# Editing a minibinder against an Asp23/Gls24 family protein

The target was an Asp23/Gls24 family envelope stress response protein from Bacillota.

Target sequence: MKEFVGGSCYVANEVIDTVIAQAAAKVEGVSQVRGYDAKNGRLKSHYDKLIQTESQDGHLITALTLSVSRDAVIKDVVYQAQVAIKEEVESMFGLVCDRVDVVVI

Starting binder: SSSDYDIEIYLELVDATEDELILEAHVKIREKGEEEEDYAIVDIIIKDGDLTLELKDHDGDYDKYKEQLKAFLEHLFQ

Computed backbone of the complex, before any changes:
Amino acid sequence: MKEFVGGSCYVANEVIDTVIAQAAAKVEGVSQVRGYDAKNGRLKSHYDKLIQTESQDGHLITALTLSVSRDAVIKDVVYQAQVAIKEEVESMFGLVCDRVDVVVI
Amino acid sequence: SSSDYDIEIYLELVDATEDELILEAHVKIREKGEEEEDYAIVDIIIKDGDLTLELKDHDGDYDKYKEQLKAFLEHLFQ
Repeated sequence: MKEFVGGSCYVANEVIDTVIAQAAAKVEGVSQVRGYDAKNGRLKSHYDKLIQTESQDGHLITALTLSVSRDAVIKDVVYQAQVAIKEEVESMFGLVCDRVDVVVI
Repeated sequence: SSSDYDIEIYLELVDATEDELILEAHVKIREKGEEEEDYAIVDIIIKDGDLTLELKDHDGDYDKYKEQLKAFLEHLFQ
């Protein structure tokens, strides 16, 4: 939930998680984001066990699982994914992204 | 100014593609000091950093609050 002068805004987790998955999938070297259907640009029906996001008082933490292409440096790709996710959720929703936990498979 | 209205917005996902995000805002609007709430449904189309708002439904007098509502929604996505 985000509050502003004269009101409040409630954002469904599916909206936030779509943006997270899209941001991660655009990072060079990311080959798969679990729970995300890159062909159609949409979350899969059981994504909520694979992309886990919690938000409170304008702050957000998220955890996701991705795979990295064979020629990429895993540590660099993970860092770029974390930055991309943080920047996108902060710019789009005005949230403060405290942590992005990434598991590589 | 936004101070004359209490506005509560619920954002849901309508659709997403590689280059577009379409959200639906369910909006409750109440003038401060009044008990009656107005309701609006506004689609928000986000493409390449551009924001487009499309009114889908409303009750009450939308023209009274539409500019304040547009300003609120645009502020949310800055």

All structures and binding outcomes here were predicted by a model, not measured.

## Trial 1

The edits were aspartate 15 to asparagine and leucine 76 to alanine. In the starting binder, the first parent, Asp15 on the first strand formed a salt bridge with target Arg42, while Leu76 on the helix rested against target Phe4 and Cys9.

This variant lost predicted affinity and was dropped. The model could not place it reliably. Losing the charge or the leucine's bulk could have been responsible.

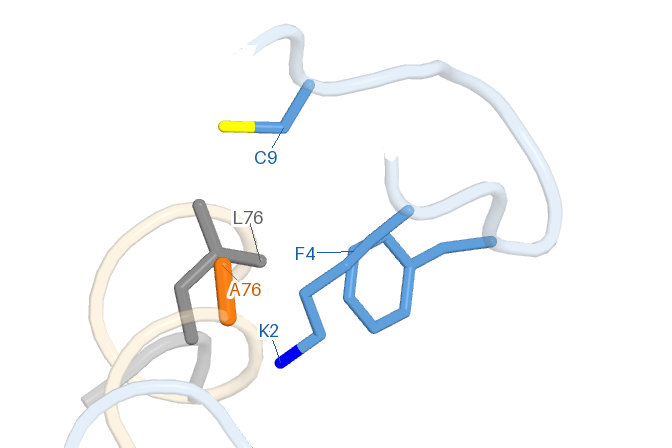
Leucine 76 (gray) to alanine (orange), with target Lys2, Phe4 and Cys9 in blue. Only one of the repeated predictions is pictured each time, with dashes for its possible hydrogen bonds; the discussion ignores those that don't recur across predictions.

## Trial 2

This trial changed glutamate 18 to arginine and phenylalanine 77 to tyrosine. Glu18, in a binder loop, grazed target Ala38 and Lys39; helical Phe77 lay against target Met92 and Phe93.

On this prediction, the pair would leave binding about the same, so the parent stayed. Arg18 leaned on target Lys39, while Tyr77 kept only Met92. A gain and a loss may have cancelled.

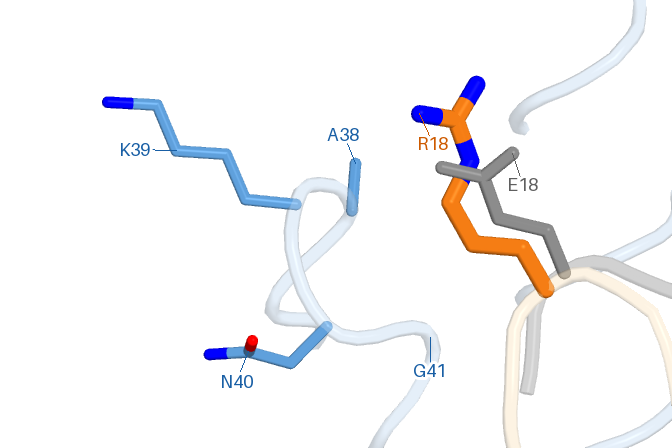
Glutamate 18 to arginine, beside target Ala38 through Gly41.

## Trial 3

Leucine 76 to asparagine put a polar group where the binder's helix met target Phe4 and Cys9.

The short version: likely no change in binding, and the edit was not kept. Asn76 still touched Phe4 but lost Cys9, suggesting that a hydrophobic side chain was dispensable here.

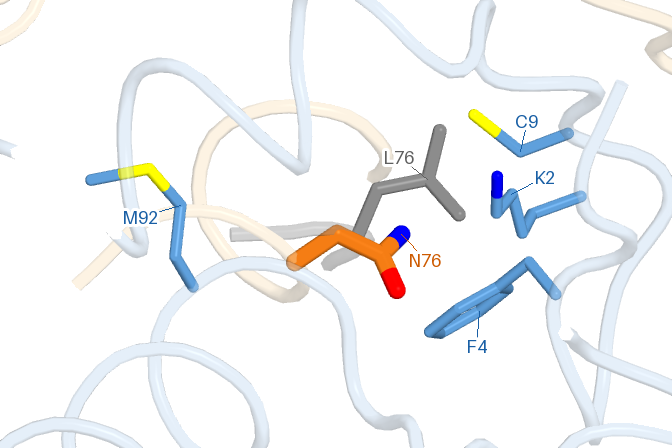
Leucine 76 to asparagine, with target Phe4, Cys9 and Met92.

## Trial 4

Glutamate 8 to tyrosine came with alanine 16 to proline, both on the first strand. Glu8 lay against target Tyr10, and Ala16 brushed target Thr18, Gln22 and the Asn40 to Arg42 loop.

Per the model, binding fell far below the parent's, and no dependable bound structure emerged. Proline lacks a backbone amide hydrogen and may have distorted the strand, though the tyrosine could share the blame.

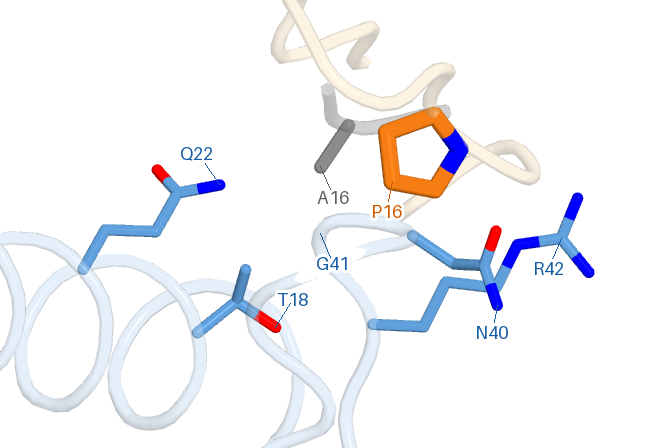
Alanine 16 to proline, among target Thr18, Gln22, Gly41 and Arg42.

## Trial 5

The edits were glutamate 8 to aspartate, beside target Tyr10, and alanine 16 to leucine, at the light contact with target Thr18, Gln22 and Gly41.

The variant lost a great deal of predicted affinity and was discarded. Its placement was uncertain. Leucine may have been too bulky, but its effect could not be separated from the aspartate's.

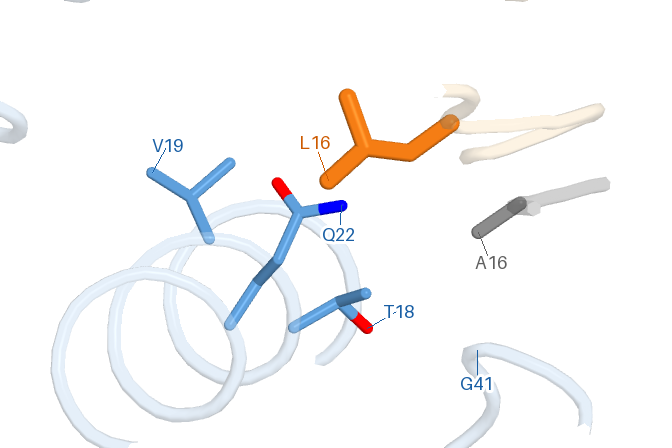
Alanine 16 to leucine, with target Thr18, Val19, Gln22 and Gly41.

## Trial 6

Next came isoleucine 7 to aspartate and isoleucine 9 to tyrosine. Their backbones paired with the target's, Ile7 at Gly6 and Ser8, Ile9 at Ser8 and Tyr10. Ile9 also touched target Cys9.

On this prediction, the edits would weaken binding, so the parent stood. The backbone bonds survived, and Tyr9 reached target Phe4 as well as Cys9. These contacts did not explain the loss, although aspartate generally suits strands poorly.

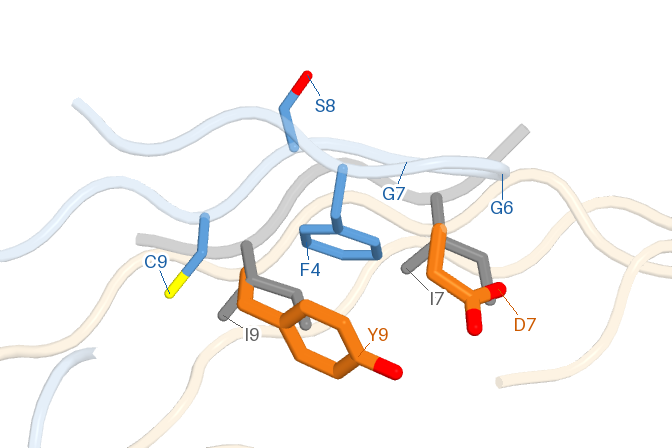
Isoleucine 7 to aspartate and isoleucine 9 to tyrosine, along target Phe4 and Gly6 through Cys9.

## Trial 7

Alanine 16 to leucine was paired with leucine 21 to glutamine. Ala16 sat near target Gln22 and Gly41, while Leu21, on the second strand, skimmed target Thr18, Val19 and Met92.

The short version: likely much worse binding, and neither edit was kept. The model found no convincing arrangement. Crowding at position 16 and a polar group facing a largely hydrophobic patch were both plausible causes.

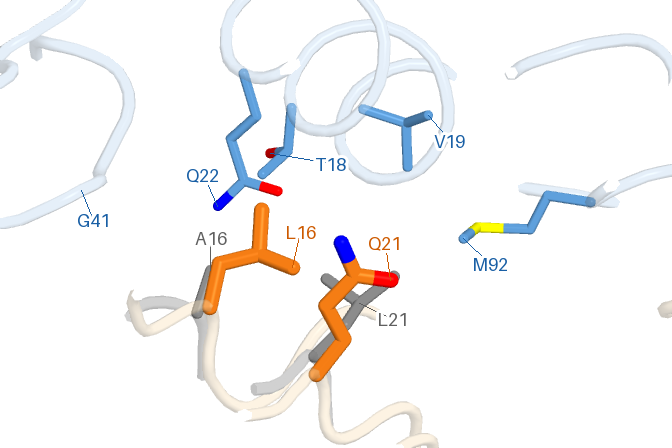
Alanine 16 to leucine and leucine 21 to glutamine, overlaid on the parent's pose near target Thr18, Val19 and Gln22.

## Trial 8

The lone edit was alanine 16 to threonine, at the loose contact with target Thr18, Gln22 and Asn40 through Arg42.

Per the model, binding moved downward, and the parent remained. Thr16 hydrogen-bonded to the backbone of target Gly41, but binder Asp15 lost its salt bridge to target Arg42. The branched side chain may have disturbed that neighboring pair.

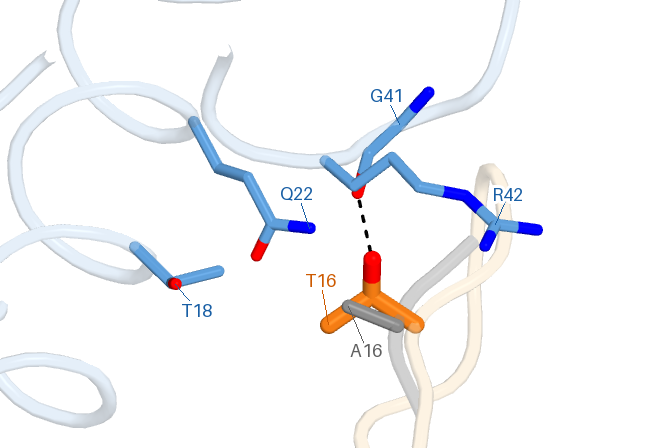
Alanine 16 to threonine, with target Thr18, Gln22, Gly41 and Arg42.

## Trial 9

Phenylalanine 72 to asparagine replaced a ring on the binder's helix that rested on target Phe4.

The variant roughly kept its predicted affinity and was not adopted. Asn72 still met Phe4, and binder Ile9 now touched it too, perhaps making up for the missing ring.

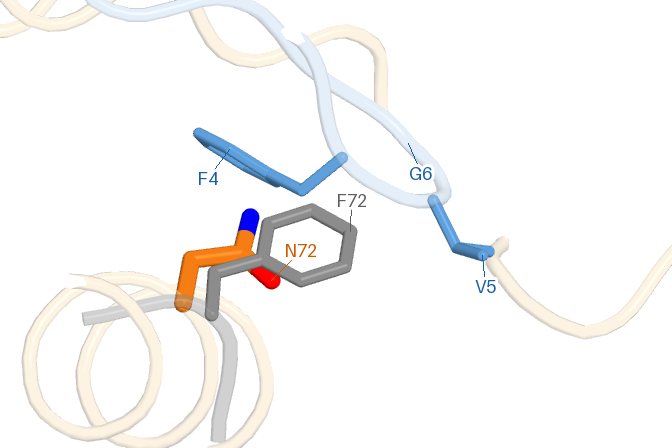
Phenylalanine 72 to asparagine, beside target Phe4, Val5 and Gly6.

## Trial 10

This trial combined serine 2 to aspartate with threonine 17 to serine. Ser2, in the binder's opening loop, grazed target Gly6; Thr17, ending the first strand, made a backbone hydrogen bond to target Gln22.

On this prediction, binding would be little different, and the parent was retained. Asp2 had no lasting contact and Ser17 lost the bond, but binder Ala16 gained a backbone bond to target Arg42, possibly compensating.

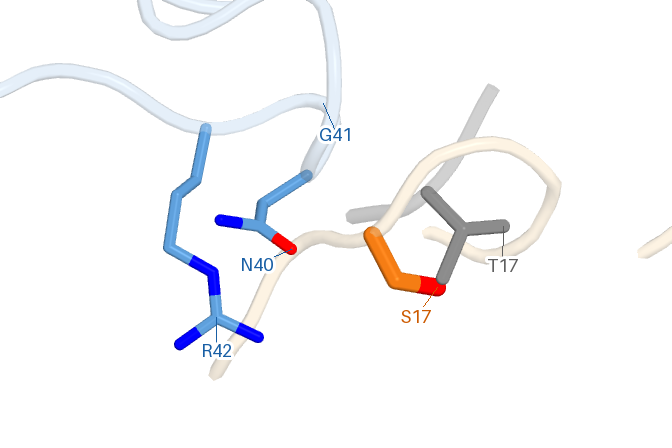
Threonine 17 to serine, near target Asn40, Gly41 and Arg42.

## Trial 11

The edits were aspartate 6 to arginine and phenylalanine 72 to serine. Asp6, on the first strand, hardly reached target Gly6, while Phe72 lay on target Phe4.

The short version: likely better binding, and this became the parent. Arg6 formed a salt bridge with target Glu3 and lay against Gly7, hydrogen-bonding to its backbone. Binder Ser72 and Ile9 both touched target Phe4. The new charge pair was a plausible cause, though neither edit was tested alone.

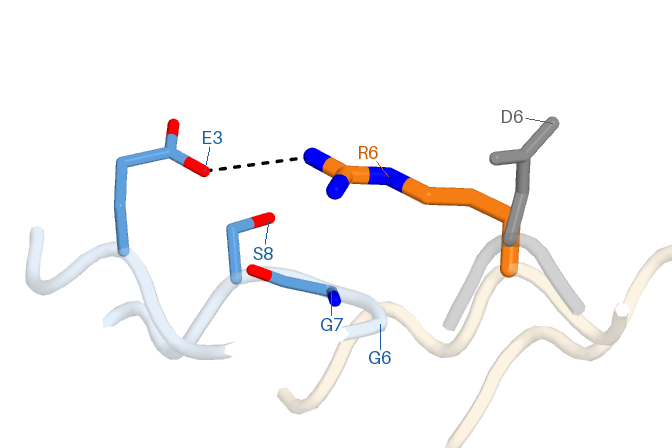
Aspartate 6 to arginine, with target Glu3 and Gly6 through Ser8.

## Trial 12

Isoleucine 9 to tyrosine came with leucine 23 to lysine. Besides its backbone pairing, Ile9 touched target Phe4 and Cys9; Leu23, on the second strand, covered target Val15.

Per the model, binding dropped steeply, so the parent stayed. The variant could not be positioned with confidence. Tyr9 had been accommodated in trial 6, which cast suspicion on putting a charge against hydrophobic Val15, without proving it.

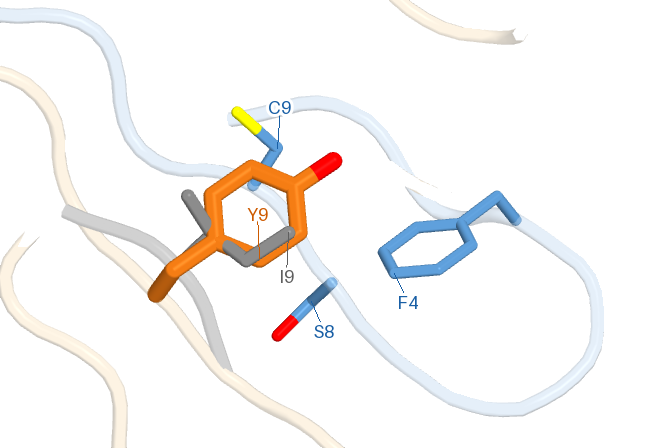
Isoleucine 9 to tyrosine, overlaid on the parent's pose beside target Phe4, Ser8 and Cys9.

## Trial 13

This trial changed glutamate 12 to aspartate and glutamate 18 to proline. Glu12, on the first strand, brushed target Ala12 and Val15; Glu18 skimmed target Lys39 through Gly41.

The variant gained predicted affinity and became the parent. Asp12 remained peripheral, while Pro18 settled against target Asn40 and Gly41. Binder Leu21 gained contact with target Thr18, though Arg6 lost its hydrogen bond to target Gly7. Proline may have steadied the binder's loop, but the aspartate could also have contributed.

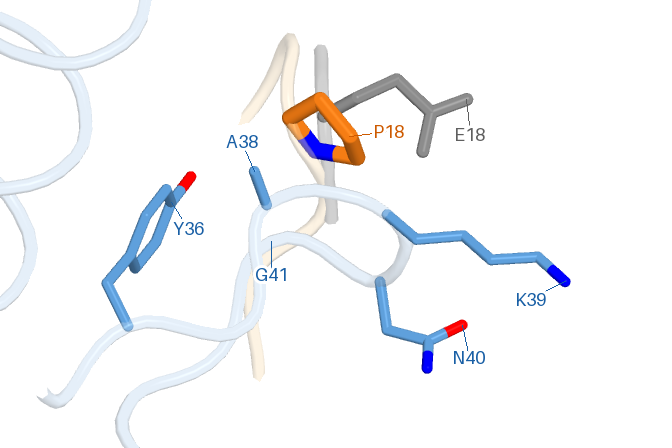
Glutamate 18 to proline, beside target Tyr36 and Ala38 through Gly41.

## Trial 14

The edits were aspartate 19 to serine and leucine 21 to valine. Asp19, in the binder's loop, lightly touched target Lys26, and Leu21 nestled against target Thr18 and Val19.

On this prediction, the pair would make binding much weaker, and it was dropped. Ser19 had no stable contact and Val21 merely grazed target Gln22, although Arg6 regained its bond to target Gly7. Valine was probably too short for that helix surface, and losing the charge near Lys26 may have hurt too.

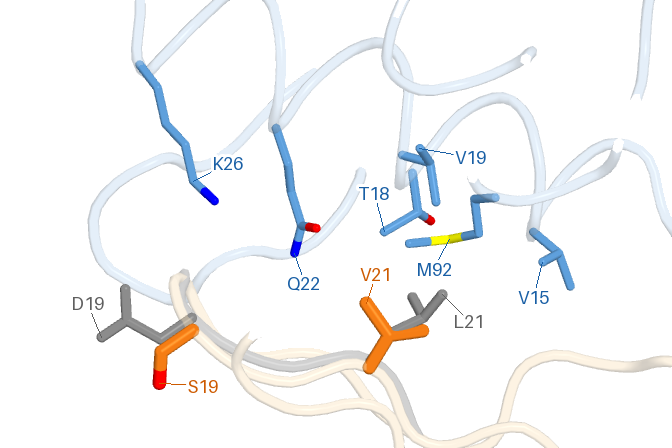
Leucine 21 to valine and aspartate 19 to serine, with target Thr18, Val19, Gln22 and Lys26.

## Trial 15

Isoleucine 7 to lysine was paired with histidine 58 to tyrosine. Ile7 made backbone bonds with target Gly6 and Ser8; His58, on the fourth strand, had no consistent target contact.

The short version: likely better binding, and both edits were carried forward. Lys7 kept the same bonds and Tyr58 stayed off the interface, so the contacts left the gain unexplained.

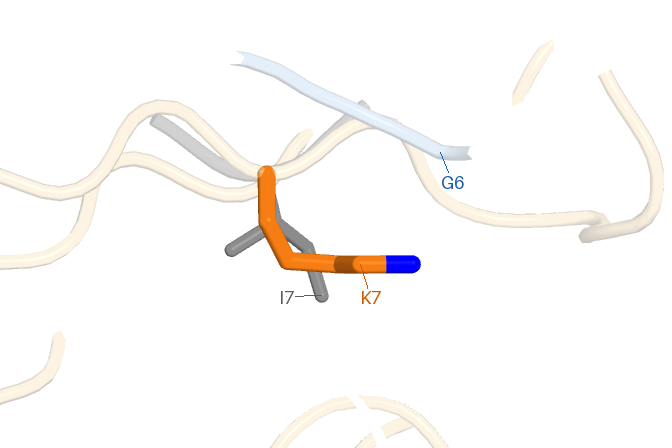
Isoleucine 7 to lysine, next to target Gly6.

## Trial 16

This trial changed glutamate 8 to aspartate and aspartate 19 to glutamate. In this parent, Glu8 just reached target Ser8, and Asp19 grazed target Lys26.

Per the model, binding moved downward, and the parent stood. Asp8 and Arg6 each hydrogen-bonded to target Ser8, but Glu19 made no lasting contact. Binder Leu21 and Ser72 lost their packing against target Thr18 and Phe4, respectively, which may have outweighed the new bonds.

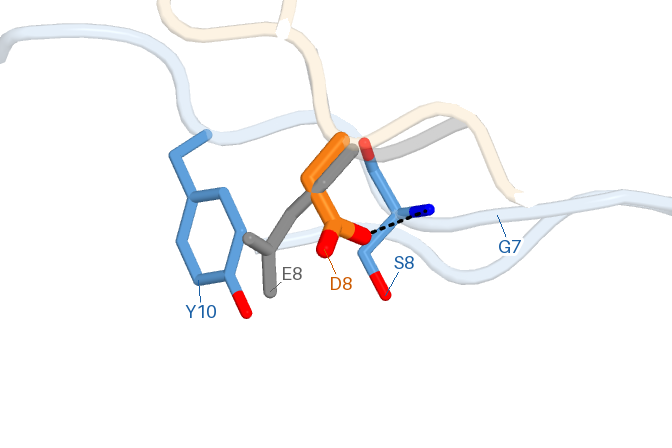
Glutamate 8 to aspartate, with target Gly7, Ser8 and Tyr10.

## Trial 17

The lone edit was alanine 16 to serine, where the binder brushed target Thr18, Gln22 and Asn40 through Arg42.

The serine variant gained predicted affinity and was kept. Like threonine in an earlier parent, Ser16 hydrogen-bonded to the backbone of target Gly41, but this time binder Asp15 kept its salt bridge. The site apparently had room for a hydroxyl and little more, consistent with the leucine and proline variants.

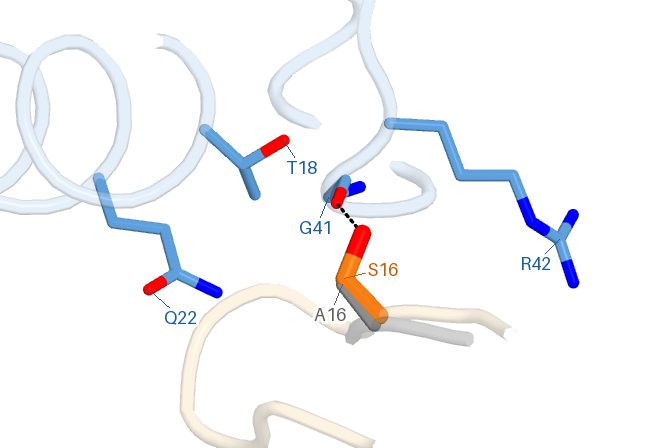
Alanine 16 to serine, with target Thr18, Gln22, Gly41 and Arg42.

## What this target wants from a binder

The best design came from trial 17 and was predicted to bind far better than the start, with a confidently modelled interface. It carried seven new residues: Arg6, Lys7, Asp12, Ser16, Pro18, Tyr58 and Ser72.

Final binder: SSSDYRKEIYLDLVDSTPDELILEAHVKIREKGEEEEDYAIVDIIIKDGDLTLELKDYDGDYDKYKEQLKASLEHLFQ

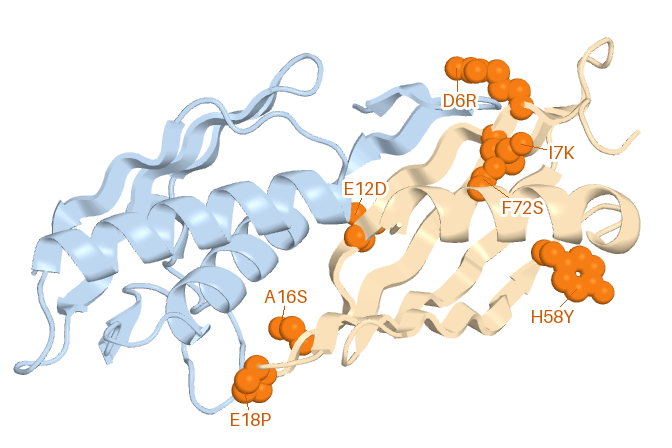
The final complex, with the target pale blue, the binder pale orange and the changed side chains as orange spheres.

The predictions favored a binder strand whose backbone, at positions 7, 9 and 11, paired with target Gly6 through Ala12. Hydrophobic side chains supported it: Ile9 and Leu11 against target Phe4, Cys9 and Val11; Leu21 and Leu23 against target Val15, Thr18 and Val19; and Phe77 against target Met92 and Phe93. Binder positions 72 and 76 each tolerated a polar residue.

Around that core, the predictions favored complementary charges, with binder Arg6, Asp15 and Asp19 meeting target Glu3, Arg42 and Lys26 in the final model. Near target Gly41, they preferred a small hydroxyl at binder position 16 and accommodated proline at 18.

They disfavored anything larger than serine at 16, shorter or polar residues at 21, lysine at 23, tyrosine at 9, and replacing Glu8, Asp15 or Asp19. Apart from threonine at 16, these warnings all came from paired edits, so each remains tentative.